Human cadherin-23 is an adhesion protein that helps form the tip links of hair cells in the inner ear. The target is one of its cadherin domains, and the site is a surface of β-strands, partly charged, beside a short hydrophobic loop. The binder is a nanobody. All structures and binding effects here are computed rather than measured, and may be mistaken.

Target sequence: NSSEYSVAITELAQVGFALPLFIQVVDKDENLGLNSMFEVYLVGNNSHHFIISPTSVQGKADIRIRVAIPLDYETVDRYDFDLFANESVPDHVGYAKVKITLINENDNRPIF

Starting nanobody: QVQLQESGGGLVQPGGSLRLSCIASGRLSGIVAMGWFRQVPGKERTFVSGIVWDNDSPYYVNSVKGRFTISRDRAKNTVYLQMNSLKPEDTAVYYCAAKDQYEESNYWGQGTQVTVSS

This is the structural model for those sequences.
């Protein structure tokens, strides 16, 4: 139900690491059963650096975003995605913004 | 294999405060976040607040920003939700949630009732 999600993760996060975000897709008001199907997807530059699951949802789901490839702060230090949940019957589109900031490990270590 | 137990709910007047607690036990090594959801009868659970497990960074739904504060006690594996300036619209069953890095589903507690009425 939030319209924006933001998180910072280390560039050293392993492939498969689940972002620590609680993202929920829920059919509002018109479906009392399991008839609503949503397609859920991310749009934005470098969206293939992450993978989202599930992408085909009935009724409701907790959505996970996982690291899909090794991340590199020097190549991409932040991501700005649109998250869409398209329901075809009835024709509704849910939307949220997902922002991911990478932490360069050298920036977080004290220098003595 | 993660168990969550909430406490701290109750009846309070508008403008009042409550503090919810959630004790986590079991295999916690994969936990990446914990948080709170709430549910009004007849509606789905909705997100309220979360905390990043590694660095304690909090985040909130807009309707509670400035009124609710999430925190945790690392030694007790306990997450707190301090709820101030409570409104009747905050009346709900509050559920603690934990997100595990490896699981596809979140873990949930059994819920604690918060009622805000005059």
């Amino acid at each position: 139900n939030s319209s924006e999600y933001s998180v910072a993760i280390t560039e050293l996060a392993q492939v498969g690491f689940a972002l620590p975000l609680f993202i929920q897709v829920v059919d509002k008001d018109e479906n009392l059963g399991l008839n609503s199907m949503f397609e859920v997807y991310l749009v934005g530059n470098n969206s293939h650096h992450f993978i989202i699951s599930p992408t085909s949802v009935q009724g409701k789901a907790d959505i996970r975003i996982r690291v899909a490839i090794p991340l590199d702060y020097e190549t991409v230090d932040r991501y700005d995605f649109d998250l869409f949940a398209n329901e075809s019957v009835p024709d509704h589109v849910g939307y949220a913004k997902v922002k991911i900031t990478l932490i360069n490990e050298n920036d977080n270590r004290p220098i003595f | 294999q993660v168990q969550l137990q909430e406490s701290g709910g109750g009846l309070v007047q508008p403008g009042g405060s409550l503090r919810l607690s959630c004790i986590a036990s079991g295999r916690l090594s994969g936990i990446v976040a914990m948080g709170w959801f709430r549910q009004v009868p007849g509606k789905e659970r909705t997100f309220v607040s979360g905390i990043v497990w590694d660095n304690d960074s909090p985040y909130y739904v807009n309707s509670v920003k400035g009124r609710f504060t999430i925190s945790r006690d690392r030694a007790k594996n306990t997450v707190y939700l301090q709820m101030n300036s409570l409104k009747p619209e905050d009346t709900a069953v509050y559920y603690c949630a934990a997100k595990d890095q490896y699981e596809e589903s979140n873990y949930w507690g059994q819920g604690t009732q918060v009622t805000v009425s005059s």

Numbering runs sequentially along each chain, not by an antibody scheme. At the start, the binder surrounds target Phe22 with Ala33 of CDR1, framework residues Phe37 and Phe47, and Ala97, Lys99 and Asn106 of CDR3. Binder Val32, Ala33 and Val52 meet target Pro20, while the CDR3 backbone hydrogen-bonds to target Arg64 and Arg66. Every mutation is in the binder.

## Mutant 1

The predicted verdict on A33Y, M34V, K99F and Q101W is greatly reduced binding, so the starting design stays. No reliable pose emerges. Aromatic rings replace Ala33 and Lys99, both against target Phe22, and Gln101, against target Phe17. Crowding is plausible, but no single mutation can be blamed.

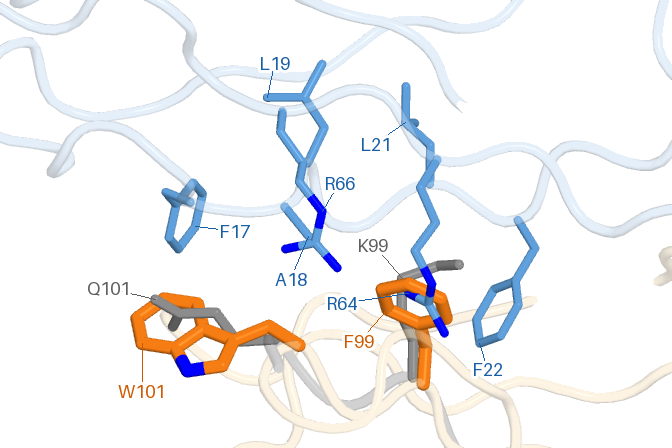
K99F and Q101W laid onto the earlier pose near target Phe17, Phe22 and Arg64, with old side chains gray, new ones orange and target residues blue. The close-ups each come from a single predicted structure, whose polar contacts are dashed; the description keeps to bonds found in a majority of the models.

## Mutant 2

K99I improves predicted binding relative to the start and becomes the best design so far. Lys99 hydrogen-bonds to the backbone of target Leu21, but holds its positive charge near target Arg64. Isoleucine gives up that bond and lies against target Pro20, Leu21 and Phe22. Better hydrophobic contact and relief of repulsion probably outweigh the loss.

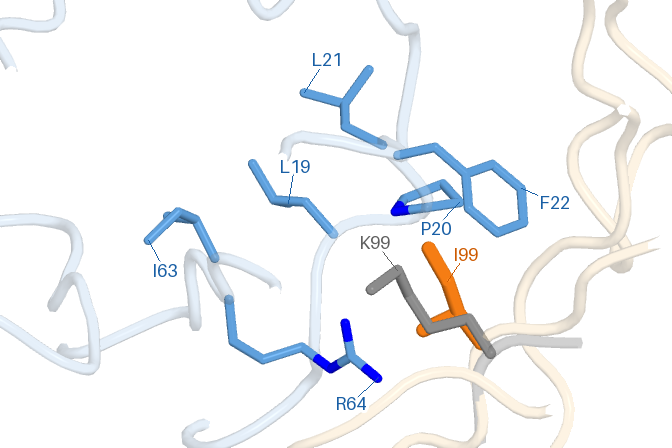
K99I beside target Pro20, Leu21, Phe22 and Arg64.

## Mutant 3

G35H with Y59S reads as a large loss for predicted binding and is dropped. Gly35 lies at the edge of target Phe22, where histidine may not fit. Tyr59 hydrogen-bonds to the backbone of target Pro20 and Phe22 and rests on Leu21, probably beyond serine's reach. Without a dependable pose, both explanations remain conjecture.

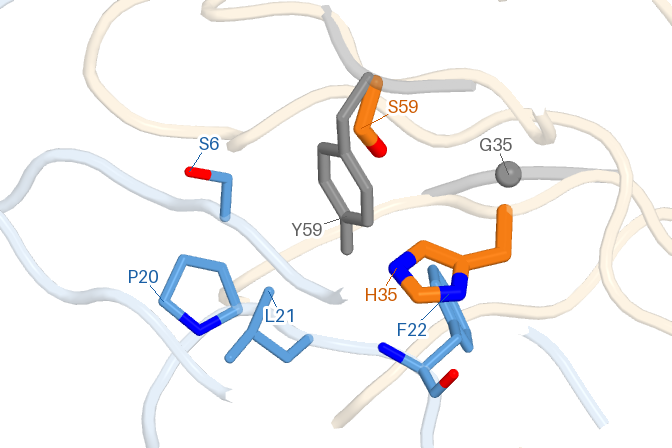
Y59S and G35H laid onto the earlier pose near target Pro20, Leu21 and Phe22.

## Mutant 4

The pair G35Y and I99G is predicted to fall far short of the best design so far, and its placement is uncertain. Glycine removes the side chain covering the target's hydrophobic loop, while tyrosine adds bulk near target Phe22. The added ring apparently cannot stand in for the missing isoleucine.

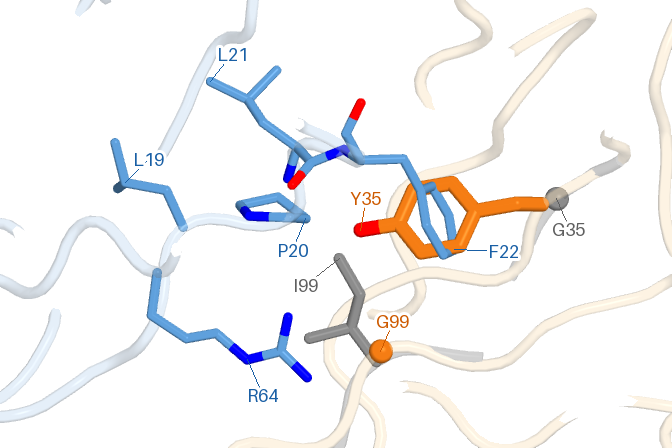
I99G and G35Y laid onto the earlier pose near target Pro20, Phe22 and Arg64.

## Mutant 5

The expected effect of A33S, N55D, I99L and S105N is that binding gets neither stronger nor weaker, and the set is not kept. Ser33 retains alanine's contacts with target Pro20 and Phe22. Leu99 stays on target Leu21 and Phe22, exchanging Pro20 for Arg64. Asn105 loses a backbone hydrogen bond to target Arg64, while binder Arg45 gains one to target Gln24. These modest changes seem tolerated, although their effects could cancel.

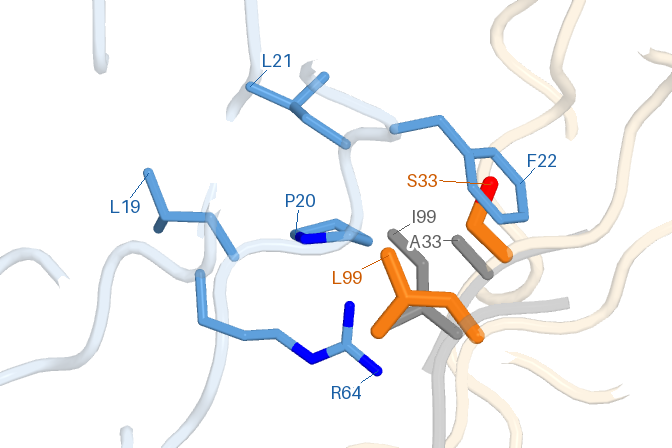
I99L and A33S beside target Pro20, Leu21, Phe22 and Arg64.

## Mutant 6

Once M34L is in the sequence, predicted affinity is essentially unchanged. Methionine and leucine both only graze target Phe22, so swapping these similarly sized hydrophobic residues probably alters little at the interface. Met34 stays.

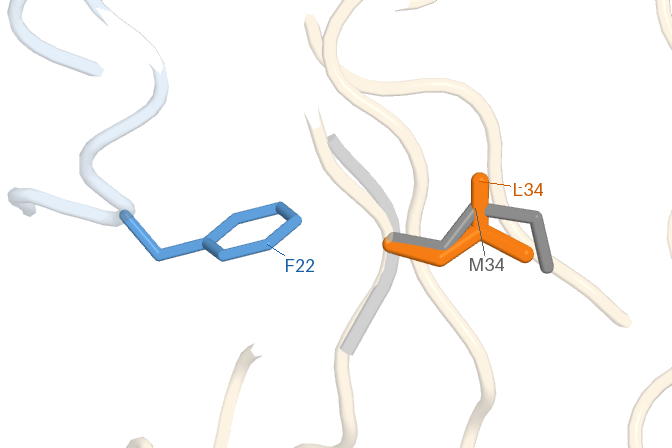
M34L near target Phe22.

## Mutant 7

For N55V with Q101Y, the computed verdict is much weaker binding, and neither is retained. Val55 rests against target Ile103, which asparagine only brushes. Tyr101 keeps the backbone hydrogen bond to target Arg66 and adds contact with Gly16 and Phe17. The contacts do not explain the loss.

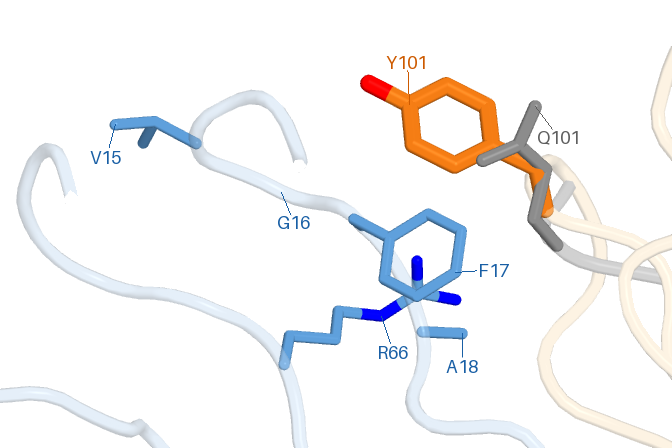
Q101Y beside target Gly16, Phe17 and Arg66.

## Mutant 8

Together, V32I, G35R, Y59F and S105F reduce predicted binding relative to the best design so far. The nanobody moves: Ile32 now meets target Phe84 and Tyr95, Arg35 hydrogen-bonds to target Asn86, and Phe59 lies on target Tyr41, Val43 and Phe84. Arginine may be too large for the space beside target Phe22, and Phe59 lacks the hydroxyl that could anchor it to that loop's backbone.

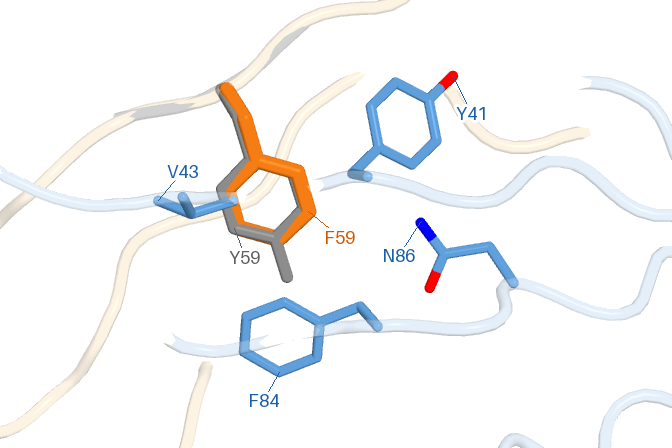
Y59F near target Tyr41, Val43 and Phe84, with the old binder laid onto the new pose.

## Mutant 9

D56E with I99W amounts to a large predicted loss, with no trustworthy pose. Asp56 has no lasting target contact, whereas Ile99 fits against target Pro20, Leu21 and Phe22. An oversized indole is therefore the likelier cause, though it is not tested alone.

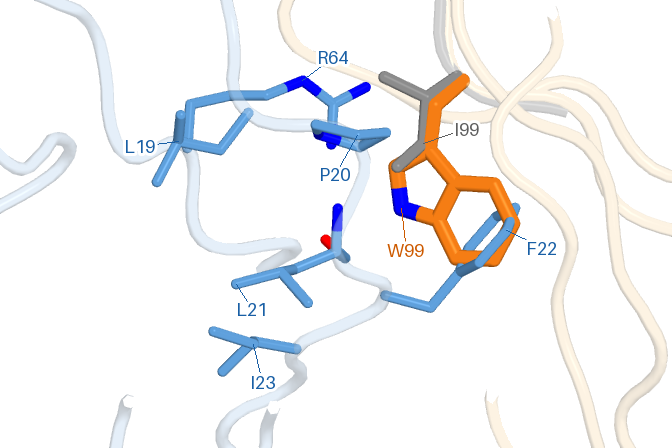
I99W laid onto the earlier pose near target Pro20, Leu21 and Phe22.

## Mutant 10

The set D56N, A98V, Q101N and E104D is predicted to outperform the best design so far, and all four are carried forward. Asn101 keeps the backbone bond to target Arg66, touches Phe17 and adds a hydrogen bond to the backbone of target Ala18. Asp104 preserves the salt bridge to target Arg66 but loses a hydrogen bond to Ser53. Asn56 and Val98 make little or no contact.

Elsewhere, binder Glu103 gains a backbone bond to target Arg66, and binder Glu44 loses its salt bridge to target Lys60. Shorter side chains may seat CDR3 more snugly, but the credit belongs to the set.

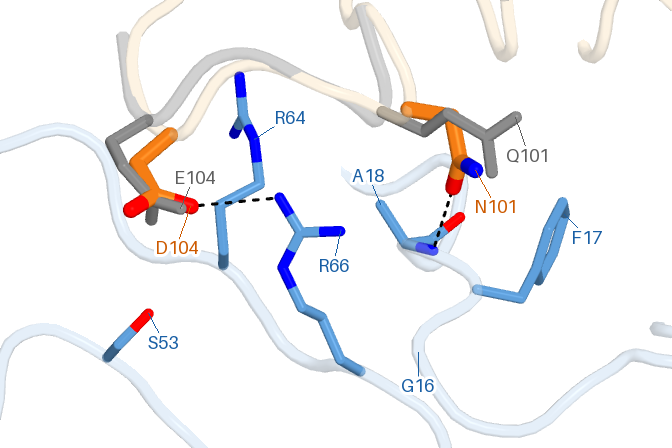
E104D and Q101N beside target Phe17, Ala18, Ser53 and Arg66.

## Mutant 11

With A97F and E103Q, binding is expected to get much weaker, and no convincing complex forms. Ala97 already touches target Phe22, so a phenyl ring may compete for the same space. Glu103 binds target Arg64 and Arg66 through its backbone, which glutamine could in principle do as well.

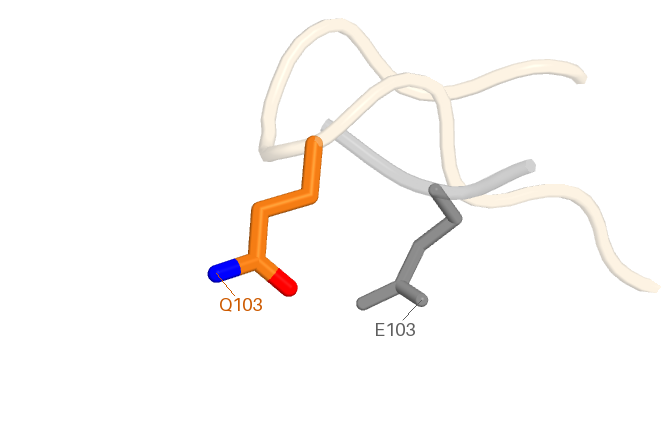
E103Q laid onto the earlier pose, with no target residue close enough to draw.

## Mutant 12

With G35Y alone in place, predicted affinity is far lower. Gly35 makes only glancing contact with target Phe22, yet tyrosine here leaves the nanobody without a reliable pose. Glycine's value probably lies in the room it leaves, which also fits the earlier mutants carrying histidine, tyrosine or arginine here.

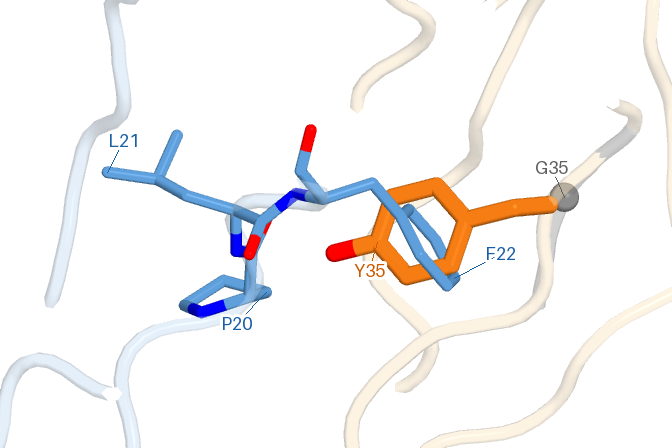
G35Y laid onto the earlier pose near target Pro20, Leu21 and Phe22.

## Mutant 13

The verdict on S105P with N106D is sharply reduced predicted binding, with an uncertain pose. Asn106 touches target Phe22 and hydrogen-bonds to target Asp62 and Arg64. Aspartate would put a negative charge beside that Asp62, while proline removes a backbone NH and may distort CDR3.

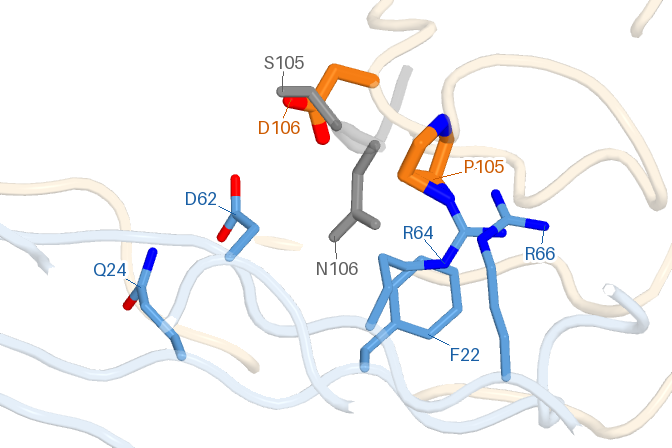
N106D and S105P near target Phe22, Asp62 and Arg64.

## Mutant 14

The mutant carrying A33P, N101G, D104N and S105A greatly reduces modelled binding and cannot be placed with confidence. Gly101 lacks the amide that reaches target Ala18, and Asn104 lacks the charge that pairs with target Arg66. Pro33 may also reshape CDR1 beside the target's hydrophobic loop. These possible costs cannot be separated.

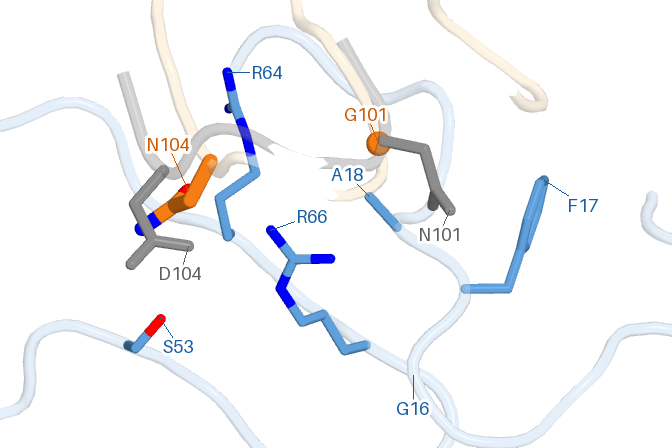
D104N and N101G laid onto the earlier pose near target Phe17, Ala18 and Arg66.

## Mutant 15

V52N with E103A counts as a predicted gain and becomes the best design so far. Asn52 touches target Pro20 as valine does. Ala103 keeps the backbone hydrogen bonds to target Arg64 and Arg66, so these need no glutamate side chain. Binder Ser105 settles closer against target Asp62, but the largely unchanged contacts do not clearly explain the gain.

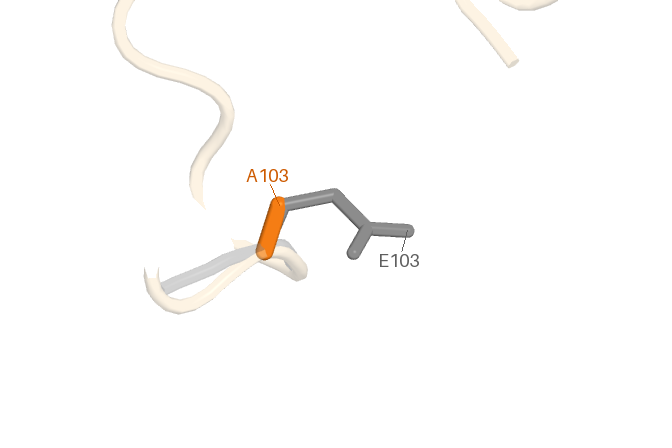
E103A, with no target residue near enough to be shown.

## Mutant 16

The expected effect of A103V and D104F is much weaker binding, and the pose is unresolved. Phenylalanine cannot reproduce the salt bridge from Asp104 to target Arg66. Branched valine might also disturb the backbone bonds that Ala103 makes to the target's arginines.

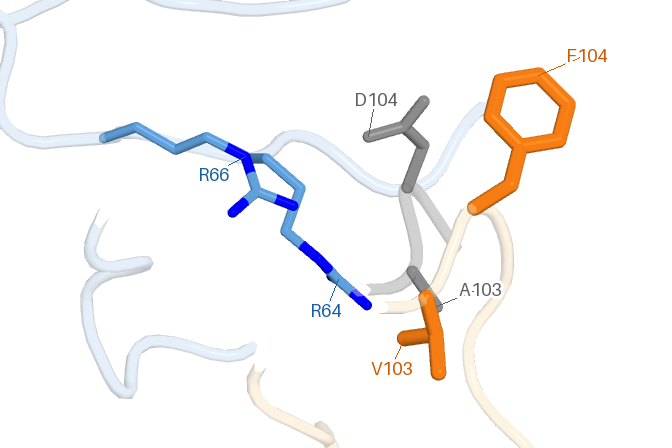
D104F and A103V laid onto the earlier pose near target Arg64 and Arg66.

## Mutant 17

Once A97Y and N106Q are introduced, computed affinity is far lower. Both positions leave target Phe22 as the nanobody adopts another pose, where Tyr97 brushes target Val15 and Gln106 hydrogen-bonds to its backbone. Tyrosine may fill the space for the target's ring, and the longer amide may fit poorly against target Asp62 and Arg64.

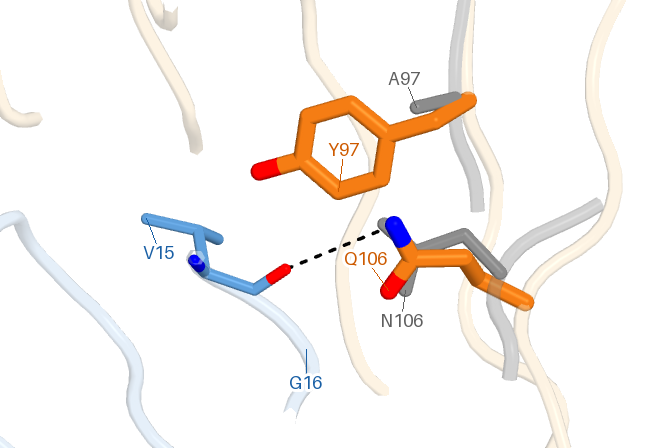
N106Q and A97Y near target Val15 and Gly16, with the old binder laid onto the new pose.

## Mutant 18

The set I99R, Y102A, D104V and N106G is predicted to trail the best design so far by a wide margin, and yields no credible pose. Arg99 would return positive charge to the vicinity of target Arg64. Val104 cannot form the salt bridge to target Arg66, and Gly106 has no side chain to offer target Phe22 or Asp62. Any of these could contribute.

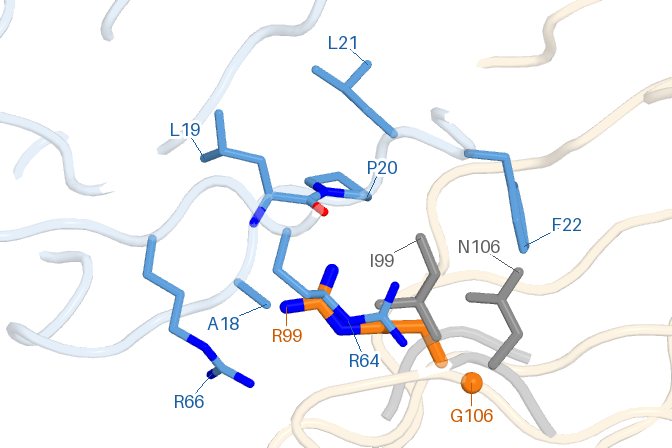
I99R and N106G laid onto the earlier pose near target Leu21, Phe22 and Arg64.

## What the target wants

The best design overall is mutant 15, predicted to bind far better than the start. It carries V52N, D56N, A98V, K99I, Q101N, E103A and E104D.

Final sequence: QVQLQESGGGLVQPGGSLRLSCIASGRLSGIVAMGWFRQVPGKERTFVSGINWDNNSPYYVNSVKGRFTISRDRAKNTVYLQMNSLKPEDTAVYYCAVIDNYADSNYWGQGTQVTVSS

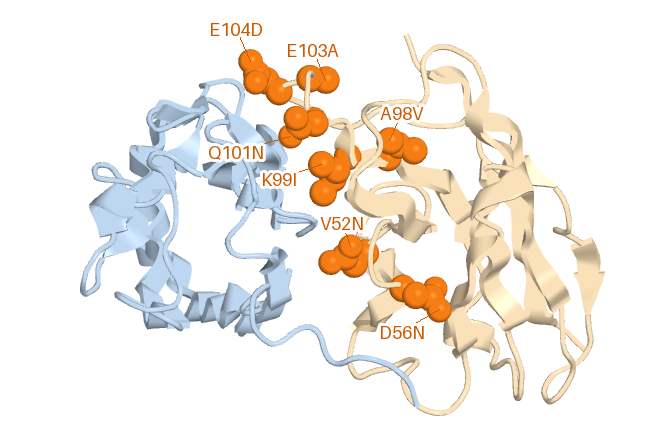
The final complex, with the target pale blue, the binder pale orange and side chains that differ from the start as orange spheres.

The predictions favor a roomy hydrophobic pocket for target Phe22, with binder Phe37 and Phe47 as walls and small residues at 33, 35 and 97. Binder position 99 suits a medium-sized aliphatic side chain, and isoleucine there is the only gain traced to a single mutation.

Along the target's strands, they favor compact CDR3 residues: Asn101 against target Phe17 and Ala18, an acid at 104 for target Arg66, and Asn106 for target Phe22, Asp62 and Arg64. Binder position 103 works through its backbone, so alanine suffices.

They disfavor bulk at binder position 35 most directly. On the less certain evidence of combined mutations, they also disfavor aromatic rings at 97, 99 and 101, proline at 33 or 105, and loss of Tyr59, Asn106 or the charge at 104. Positive charge at 99, close to target Arg64, also appears best avoided.